# Nanobody design against a Saprospiraceae single-stranded DNA-binding protein

The surface covered by this nanobody consisted of a helix, the neighboring strand and the loop that follows it, on the single-stranded DNA-binding protein of a Saprospiraceae bacterium. All structures and binding outcomes here were computed, not measured.

Target sequence: MKNLVNRVQLIGHLGKDAEAIDVGNGKRLAKVTLATNNTYYGKDGNKIENTDWHNLVAWGKTAELMTSLGTKGSKMAVSGKISTRHYEDKEGVKKYITEIIVDEFMMVGEKIQKPF

Starting nanobody, numbered sequentially along the chain: QVQLQESGGGLVQPGGSLTLSCAASGYTKTIIAVGWFRQAPGKENEGVAAITAKGGSTTYADSVKGRFTISRDNAKDTVYLRMNSLKPEDTAIYYCASSTIFSSDKFLWNYWGQGTQVTVSS

In silico complex, binder last:
Amino acid sequence: MKNLVNRVQLIGHLGKDAEAIDVGNGKRLAKVTLATNNTYYGKDGNKIENTDWHNLVAWGKTAELMTSLGTKGSKMAVSGKISTRHYEDKEGVKKYITEIIVDEFMMVGEKIQKPF
Amino acid sequence: QVQLQESGGGLVQPGGSLTLSCAASGYTKTIIAVGWFRQAPGKENEGVAAITAKGGSTTYADSVKGRFTISRDNAKDTVYLRMNSLKPEDTAIYYCASSTIFSSDKFLWNYWGQGTQVTVSS
């Protein structure tokens, strides 16, 4: 069941092959980055293209399927929740990482079967 | 979008065999799973078998386990259901369905064929 308290939906392209990670105890994790592009105009009318990178995380069966299907450059639509966690680096400095915990995805295709 | 076309249905005697085919066209690279479902007269639609796009995890209903085999030919975008040891209880319209969405640990079966009749009768 999805709710509006914490919901993210993105469509973009994978920055690398989805990486399967065995975290022990039989738990399956997948990590991958997703690039989303946007375009806006600056003050002088110049077109500016911007790419935002998103950290995707998936667990269990979602992780298995994303790893199987998700290769670099694949177009993917995802839905999930945003999660921010912290850790300390070697020097004791607190660091933050923001991830999207994916609970829904679909591969997005084109009628033409050959990209490029 | 995805289009599905079933074939191979027909009339068969109890104990006989039949193989159903499901040909996919359109945006077939978006398919993550294909399944067979059936609806007998007066009954609700039930899942029969499913197979994942990359090969190959399969699932079967208990009522057909050991008798039915789902398989796929990636080169032809075609999924097969081989049905052995058919019983009168297997009489139904069989539907091929595909999923392009995985959500909340379930495949969403969002594309369906028209169905093919299988009748098991002496």

Initially, the binder's CDR3 paired with the target strand, with backbone hydrogen bonds from Phe102 and Ser104 to target Phe105 and Asp103. CDR2 met the helix, and CDR1 reached the loop. Each mutant was made from, and compared with, the best design so far, called the incumbent.

## 1. F107L

F107L lowered predicted affinity. In CDR3, Phe107 had rested on target Leu65, and with leucine the binder could not be placed reliably. The smaller side chain probably covered this part of the helix less well.

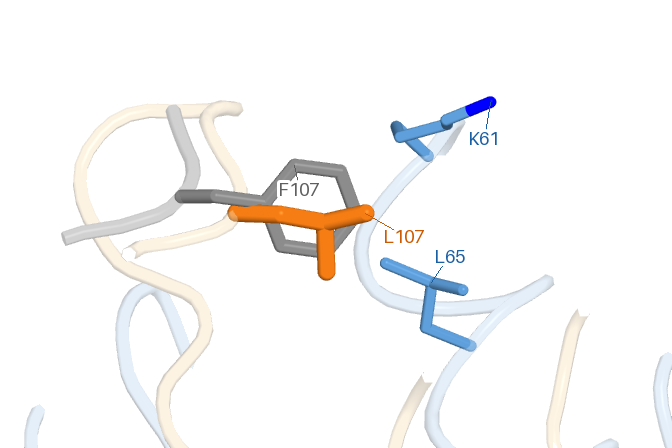
F107L near target Lys61 and Leu65, with the old side chain gray, the new one orange and target residues blue. Each close-up shows one of several predicted models, with close polar atoms joined by dashes; the text goes by what most predictions agree on, which may be fewer bonds.

## 2. K54W/S103R/S104N/F107Y

K54W/S103R/S104N/F107Y left predicted affinity about the same. In CDR2, Trp54 gave up a hydrogen bond to target Ser68 but spread onto Leu65 and Leu69. In CDR3, Arg103 formed a salt bridge with target Glu104, while Asn104 and Tyr107 preserved their predecessors' contacts. Gains and losses may have canceled, and the starting design stayed.

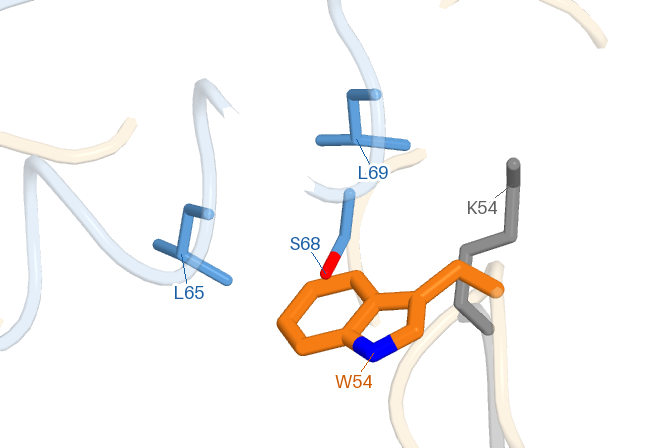
K54W with target Leu65, Ser68 and Leu69.

## 3. G55L

With G55L, predicted affinity was higher, and this mutant became the incumbent. Gly55 in CDR2 had made no stable contact, whereas leucine lay against target Glu64 and Ser68. The added helix coverage apparently outweighed the loss of binder Lys54's hydrogen bond to the Ser68 backbone.

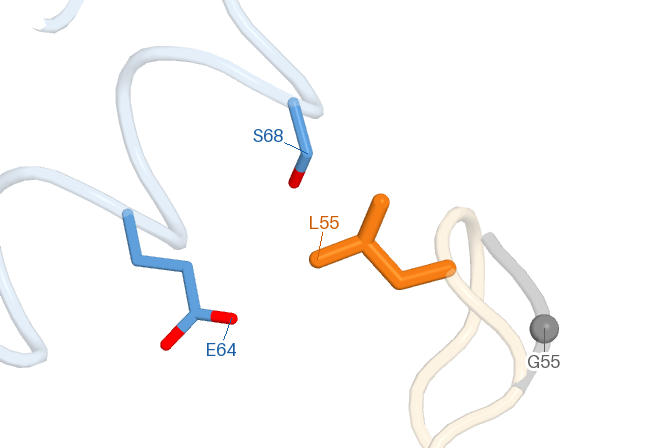
G55L with target Glu64 and Ser68.

## 4. Y27K/L55Q/S103W/S104A

Y27K/L55Q/S103W/S104A gave far lower predicted affinity. No dependable pose emerged, so new contacts were unknown. Making binder Leu55 polar, or putting bulky tryptophan where Ser103 had hydrogen-bonded to target Glu104, could have contributed.

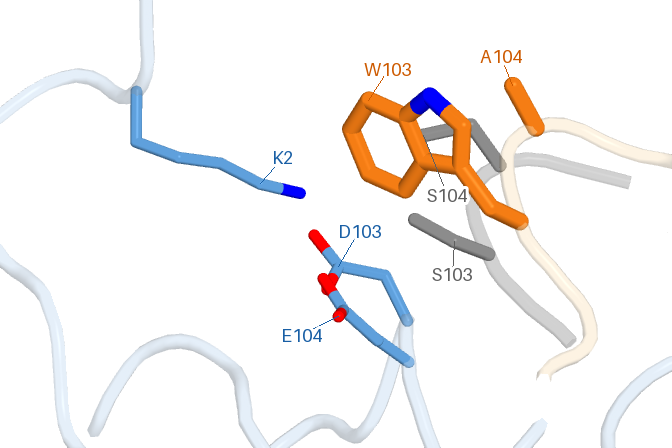
S103W/S104A overlaid on the earlier pose, with target Lys2, Asp103 and Glu104.

## 5. L55F/T100S/I101V/S103K

Predicted affinity fell sharply with L55F/T100S/I101V/S103K, and the binder's placement became uncertain. Valine shortened binder Ile101, which had leaned on target Glu104 and Met106, but its effect could not be separated from the other three.

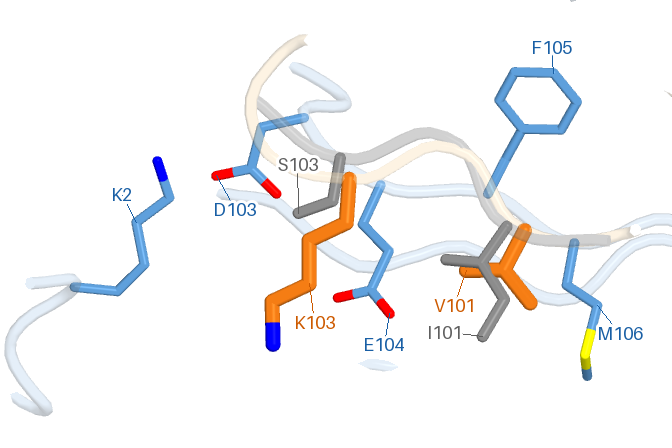
S103K/I101V with target Lys2 and Asp103 through Met106.

## 6. T30N

T30N resulted in lower predicted affinity. Thr30 in CDR1 had touched target Met107 and Val108. Asparagine kept Val108 and hydrogen-bonded to the target Gly109 backbone, but left Met107. Here, the polar bond apparently did not repay the lost nonpolar contact.

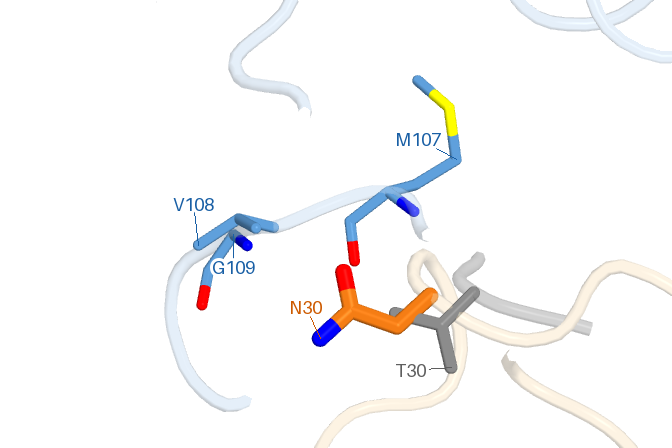
T30N with target Met107, Val108 and Gly109.

## 7. I32L/T100N/I101W/S104G

I32L/T100N/I101W/S104G raised predicted affinity, and all four mutations were carried forward. In CDR1, Leu32 kept the contact with target Leu69 and added Phe105 and Met107, bridging nonpolar parts of the helix and strand.

In CDR3, Thr100 had only grazed the strand, whereas Asn100 hydrogen-bonded to the target Met107 backbone through both backbone and side chain. Trp101 retained contact with target Glu104 and Met106 and added a hydrogen bond to Glu104, which isoleucine's side chain cannot make. Gly104 preserved the backbone bond to target Asp103. Fuller strand pairing and packing plausibly helped, though no mutation was tested alone.

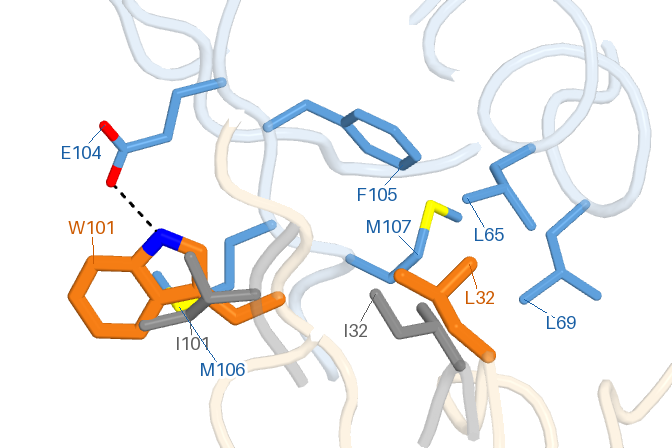
I32L/I101W with target Leu65, Leu69 and Glu104 through Met107.

## 8. Y27F/T30L/L32F/F107G

For Y27F/T30L/L32F/F107G, predicted affinity was far lower, with no trustworthy pose. Binder Tyr27 had hydrogen-bonded to the backbone of target Glu110 and Lys111, and phenylalanine lacks its hydroxyl. Glycine also removed a ring from target Leu65, a likely cost given mutant 1.

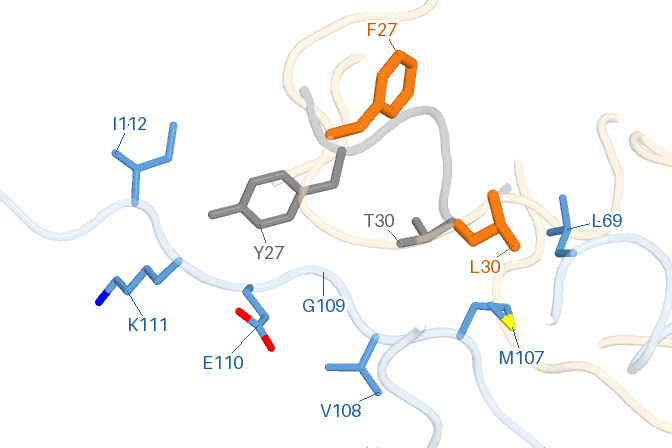
Y27F/T30L overlaid on the earlier pose, with target Leu69 and Met107 through Ile112.

## 9. S103I

S103I alone lowered predicted affinity greatly. Isoleucine still touched target Glu104 but lost serine's hydrogen bond to it, and binder Thr30 lost contact with target Val108. A branched, nonpolar side chain probably suited the neighboring carboxylate poorly.

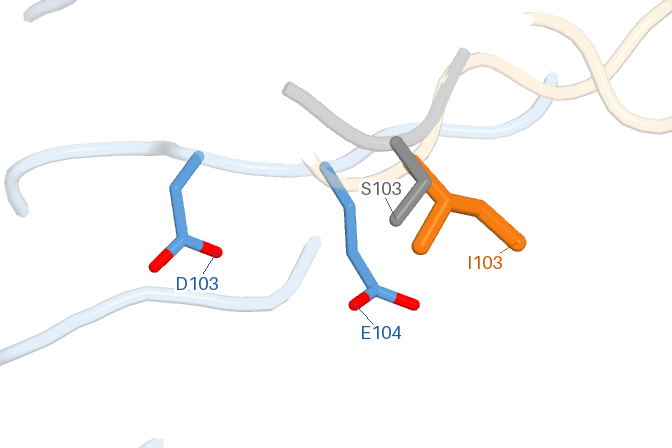
S103I with target Asp103 and Glu104.

## 10. K29F/I31M/L32W/S103R

K29F/I31M/L32W/S103R had much lower predicted affinity. The binder shifted: its Trp32 missed target Phe105, its Thr30 left Met107 and Val108, and its Trp101 lost the hydrogen bond to Glu104. Binder Phe29 and Met31 made little or no contact. New interactions, including a salt bridge from Arg103 to target Glu104, did not compensate. Tryptophan may have been too large for binder position 32.

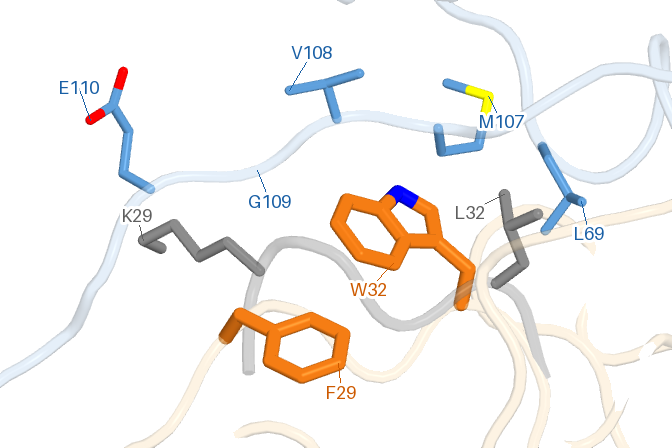
L32W/K29F with target Leu69 and Met107 through Glu110, the old binder overlaid on the new pose.

## 11. K54Y/N100V/F102L/G104N

K54Y/N100V/F102L/G104N sent predicted affinity far lower and left the pose unresolved. Binder Phe102 had sat among target Lys61, Thr62, Leu65 and Phe105, a space leucine might underfill. Valine also lacked the hydrogen-bonding amide of binder Asn100.

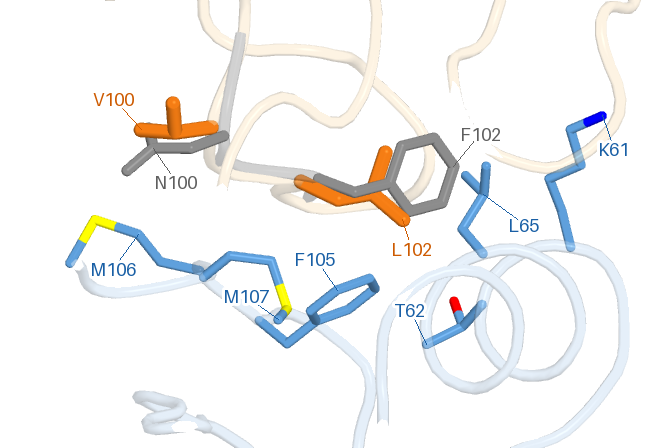
F102L/N100V overlaid on the earlier pose, with target Lys61, Thr62, Leu65 and Phe105 through Met107.

## 12. T52I/N100F/W101Y/F102N

Predicted affinity was far lower for T52I/N100F/W101Y/F102N, and no reliable complex was obtained. Binder Thr52 had only brushed target Leu65, so replacing three consecutive CDR3 residues along the strand seemed the likelier cause.

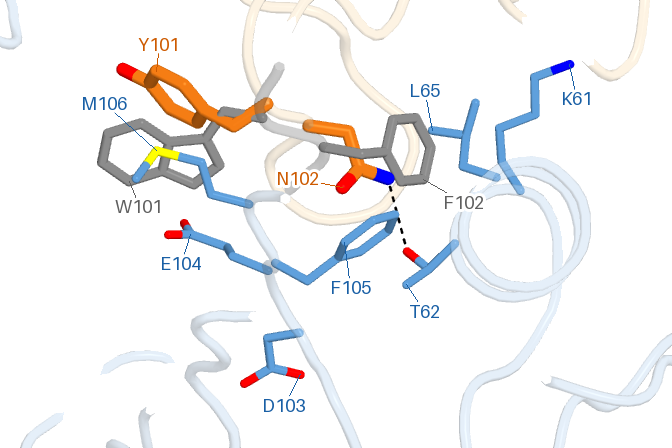
F102N/W101Y with target Lys61, Thr62, Leu65 and Asp103 through Met106.

## 13. Y27F/N100Q/F102N/G104N

Y27F/N100Q/F102N/G104N brought a large drop in predicted affinity, without a credible pose. Like the previous two mutants, it replaced both Asn100 and Phe102 of the binder, suggesting that at least one mattered without showing which.

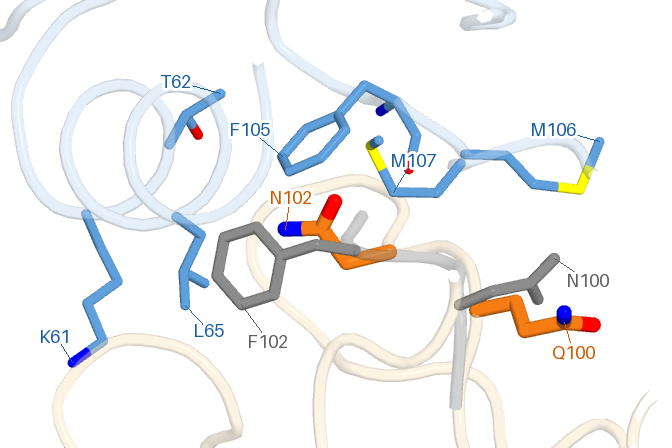
F102N/N100Q overlaid on the earlier pose, with target Lys61, Thr62, Leu65 and Phe105 through Met107.

## 14. T30N/S57D/L108I/W109Y

T30N/S57D/L108I/W109Y had higher predicted affinity and became the incumbent. Binder Asn30 kept target Met107 but lost Val108, the reverse of mutant 6, and binder Lys54 gained contact with target Leu69. Asp57 in CDR2 approached target Glu64, normally an unfavorable pairing of like charges. CDR3 positions 108 and 109 had no stable target contact before or after. These contacts did not explain the gain.

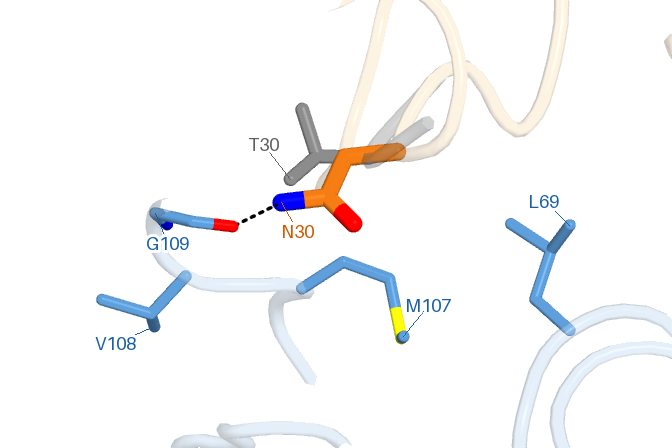
T30N with target Leu69 and Met107 through Gly109.

## 15. F107E

With F107E, predicted affinity was far lower, and the binder had no well-defined placement. A charge replaced the ring that had covered nonpolar target Leu65. Alongside the loss with leucine and the apparent tolerance of tyrosine, this suggested an aromatic preference.

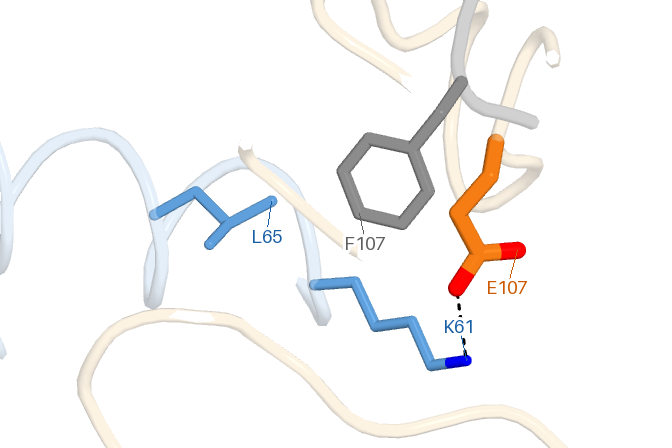
F107E with target Lys61 and Leu65.

## 16. K54R

K54R left predicted affinity essentially unchanged and was not kept. Arginine, long and positive like lysine, touched the same target residues, Ser68 and Leu69. Binder Ser103 lost its hydrogen bond to target Glu104, suggesting that the S103I penalty involved more than that bond.

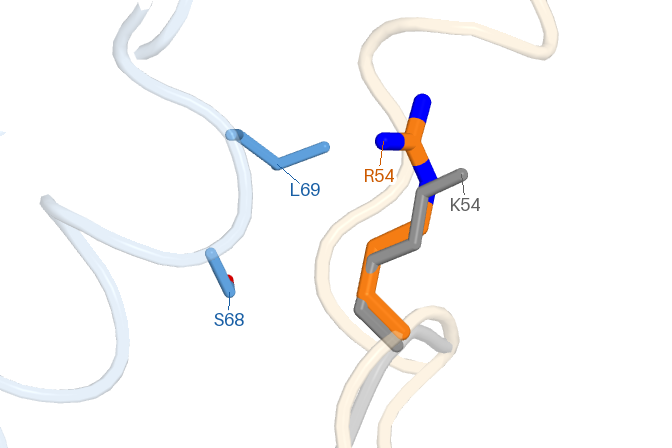
K54R with target Ser68 and Leu69.

## 17. Y27F/L32M/K54Y/N100Q

Y27F/L32M/K54Y/N100Q lowered predicted affinity steeply, leaving no pose firm enough to interpret. Glutamine may have overreached the bond from binder Asn100 to target Met107, or methionine may have fitted less well than binder Leu32, but neither was isolated.

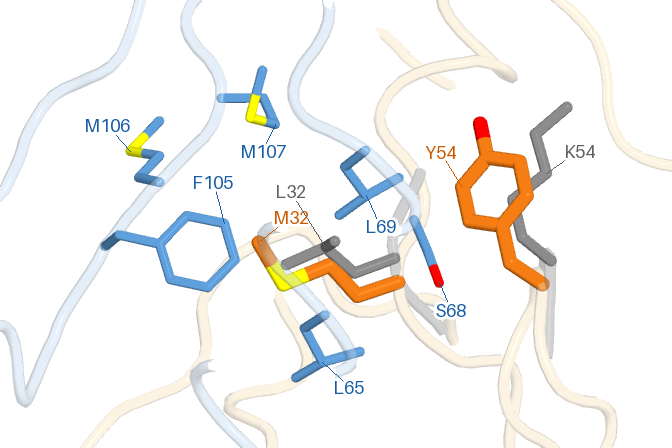
L32M/K54Y with target Leu65, Ser68, Leu69 and Phe105 through Met107.

## The final design and what the target wants

Mutant 14 was the best overall, carrying T30N/I32L/G55L/S57D/T100N/I101W/S104G/L108I/W109Y. Its predicted affinity was far higher than the starting design's, with moderate confidence in the modeled interface.

Final sequence: QVQLQESGGGLVQPGGSLTLSCAASGYTKNILAVGWFRQAPGKENEGVAAITAKLGDTTYADSVKGRFTISRDNAKDTVYLRMNSLKPEDTAIYYCASSNWFSGDKFIYNYWGQGTQVTVSS

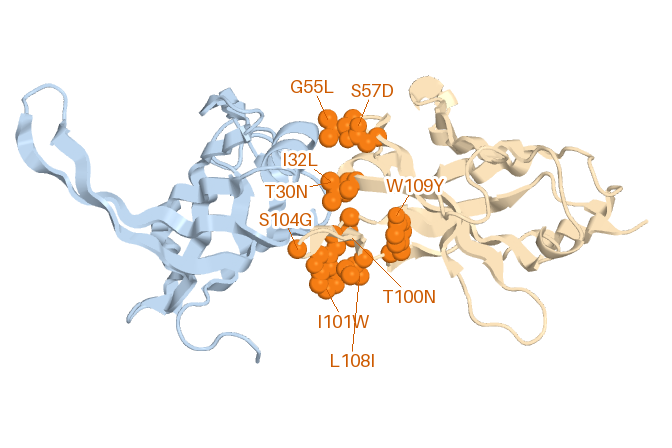
The final complex, with the target pale blue, the binder pale orange and side chains that differ from the start as orange spheres.

The predictions favored a CDR3 whose backbone paired with target Met107, Phe105 and Asp103 through binder positions 100, 102 and 104. The best combination had asparagine at 100, tryptophan at 101, phenylalanine at 102 and polar serine at 103 beside target Glu104. Serine, asparagine and glycine could each supply the backbone bond at binder position 104.

Along the helix, they favored an aromatic ring at binder 107 over target Leu65, leucine at 55 against target Glu64 and Ser68, and leucine at 32 spanning target Leu69, Phe105 and Met107. Binder position 54 accepted lysine or arginine.

They disfavored leucine or glutamate at binder 107 and isoleucine at 103. On the weaker evidence of combined mutations, they also argued against bulky aromatics at 32 and against replacing Asn100 or Phe102.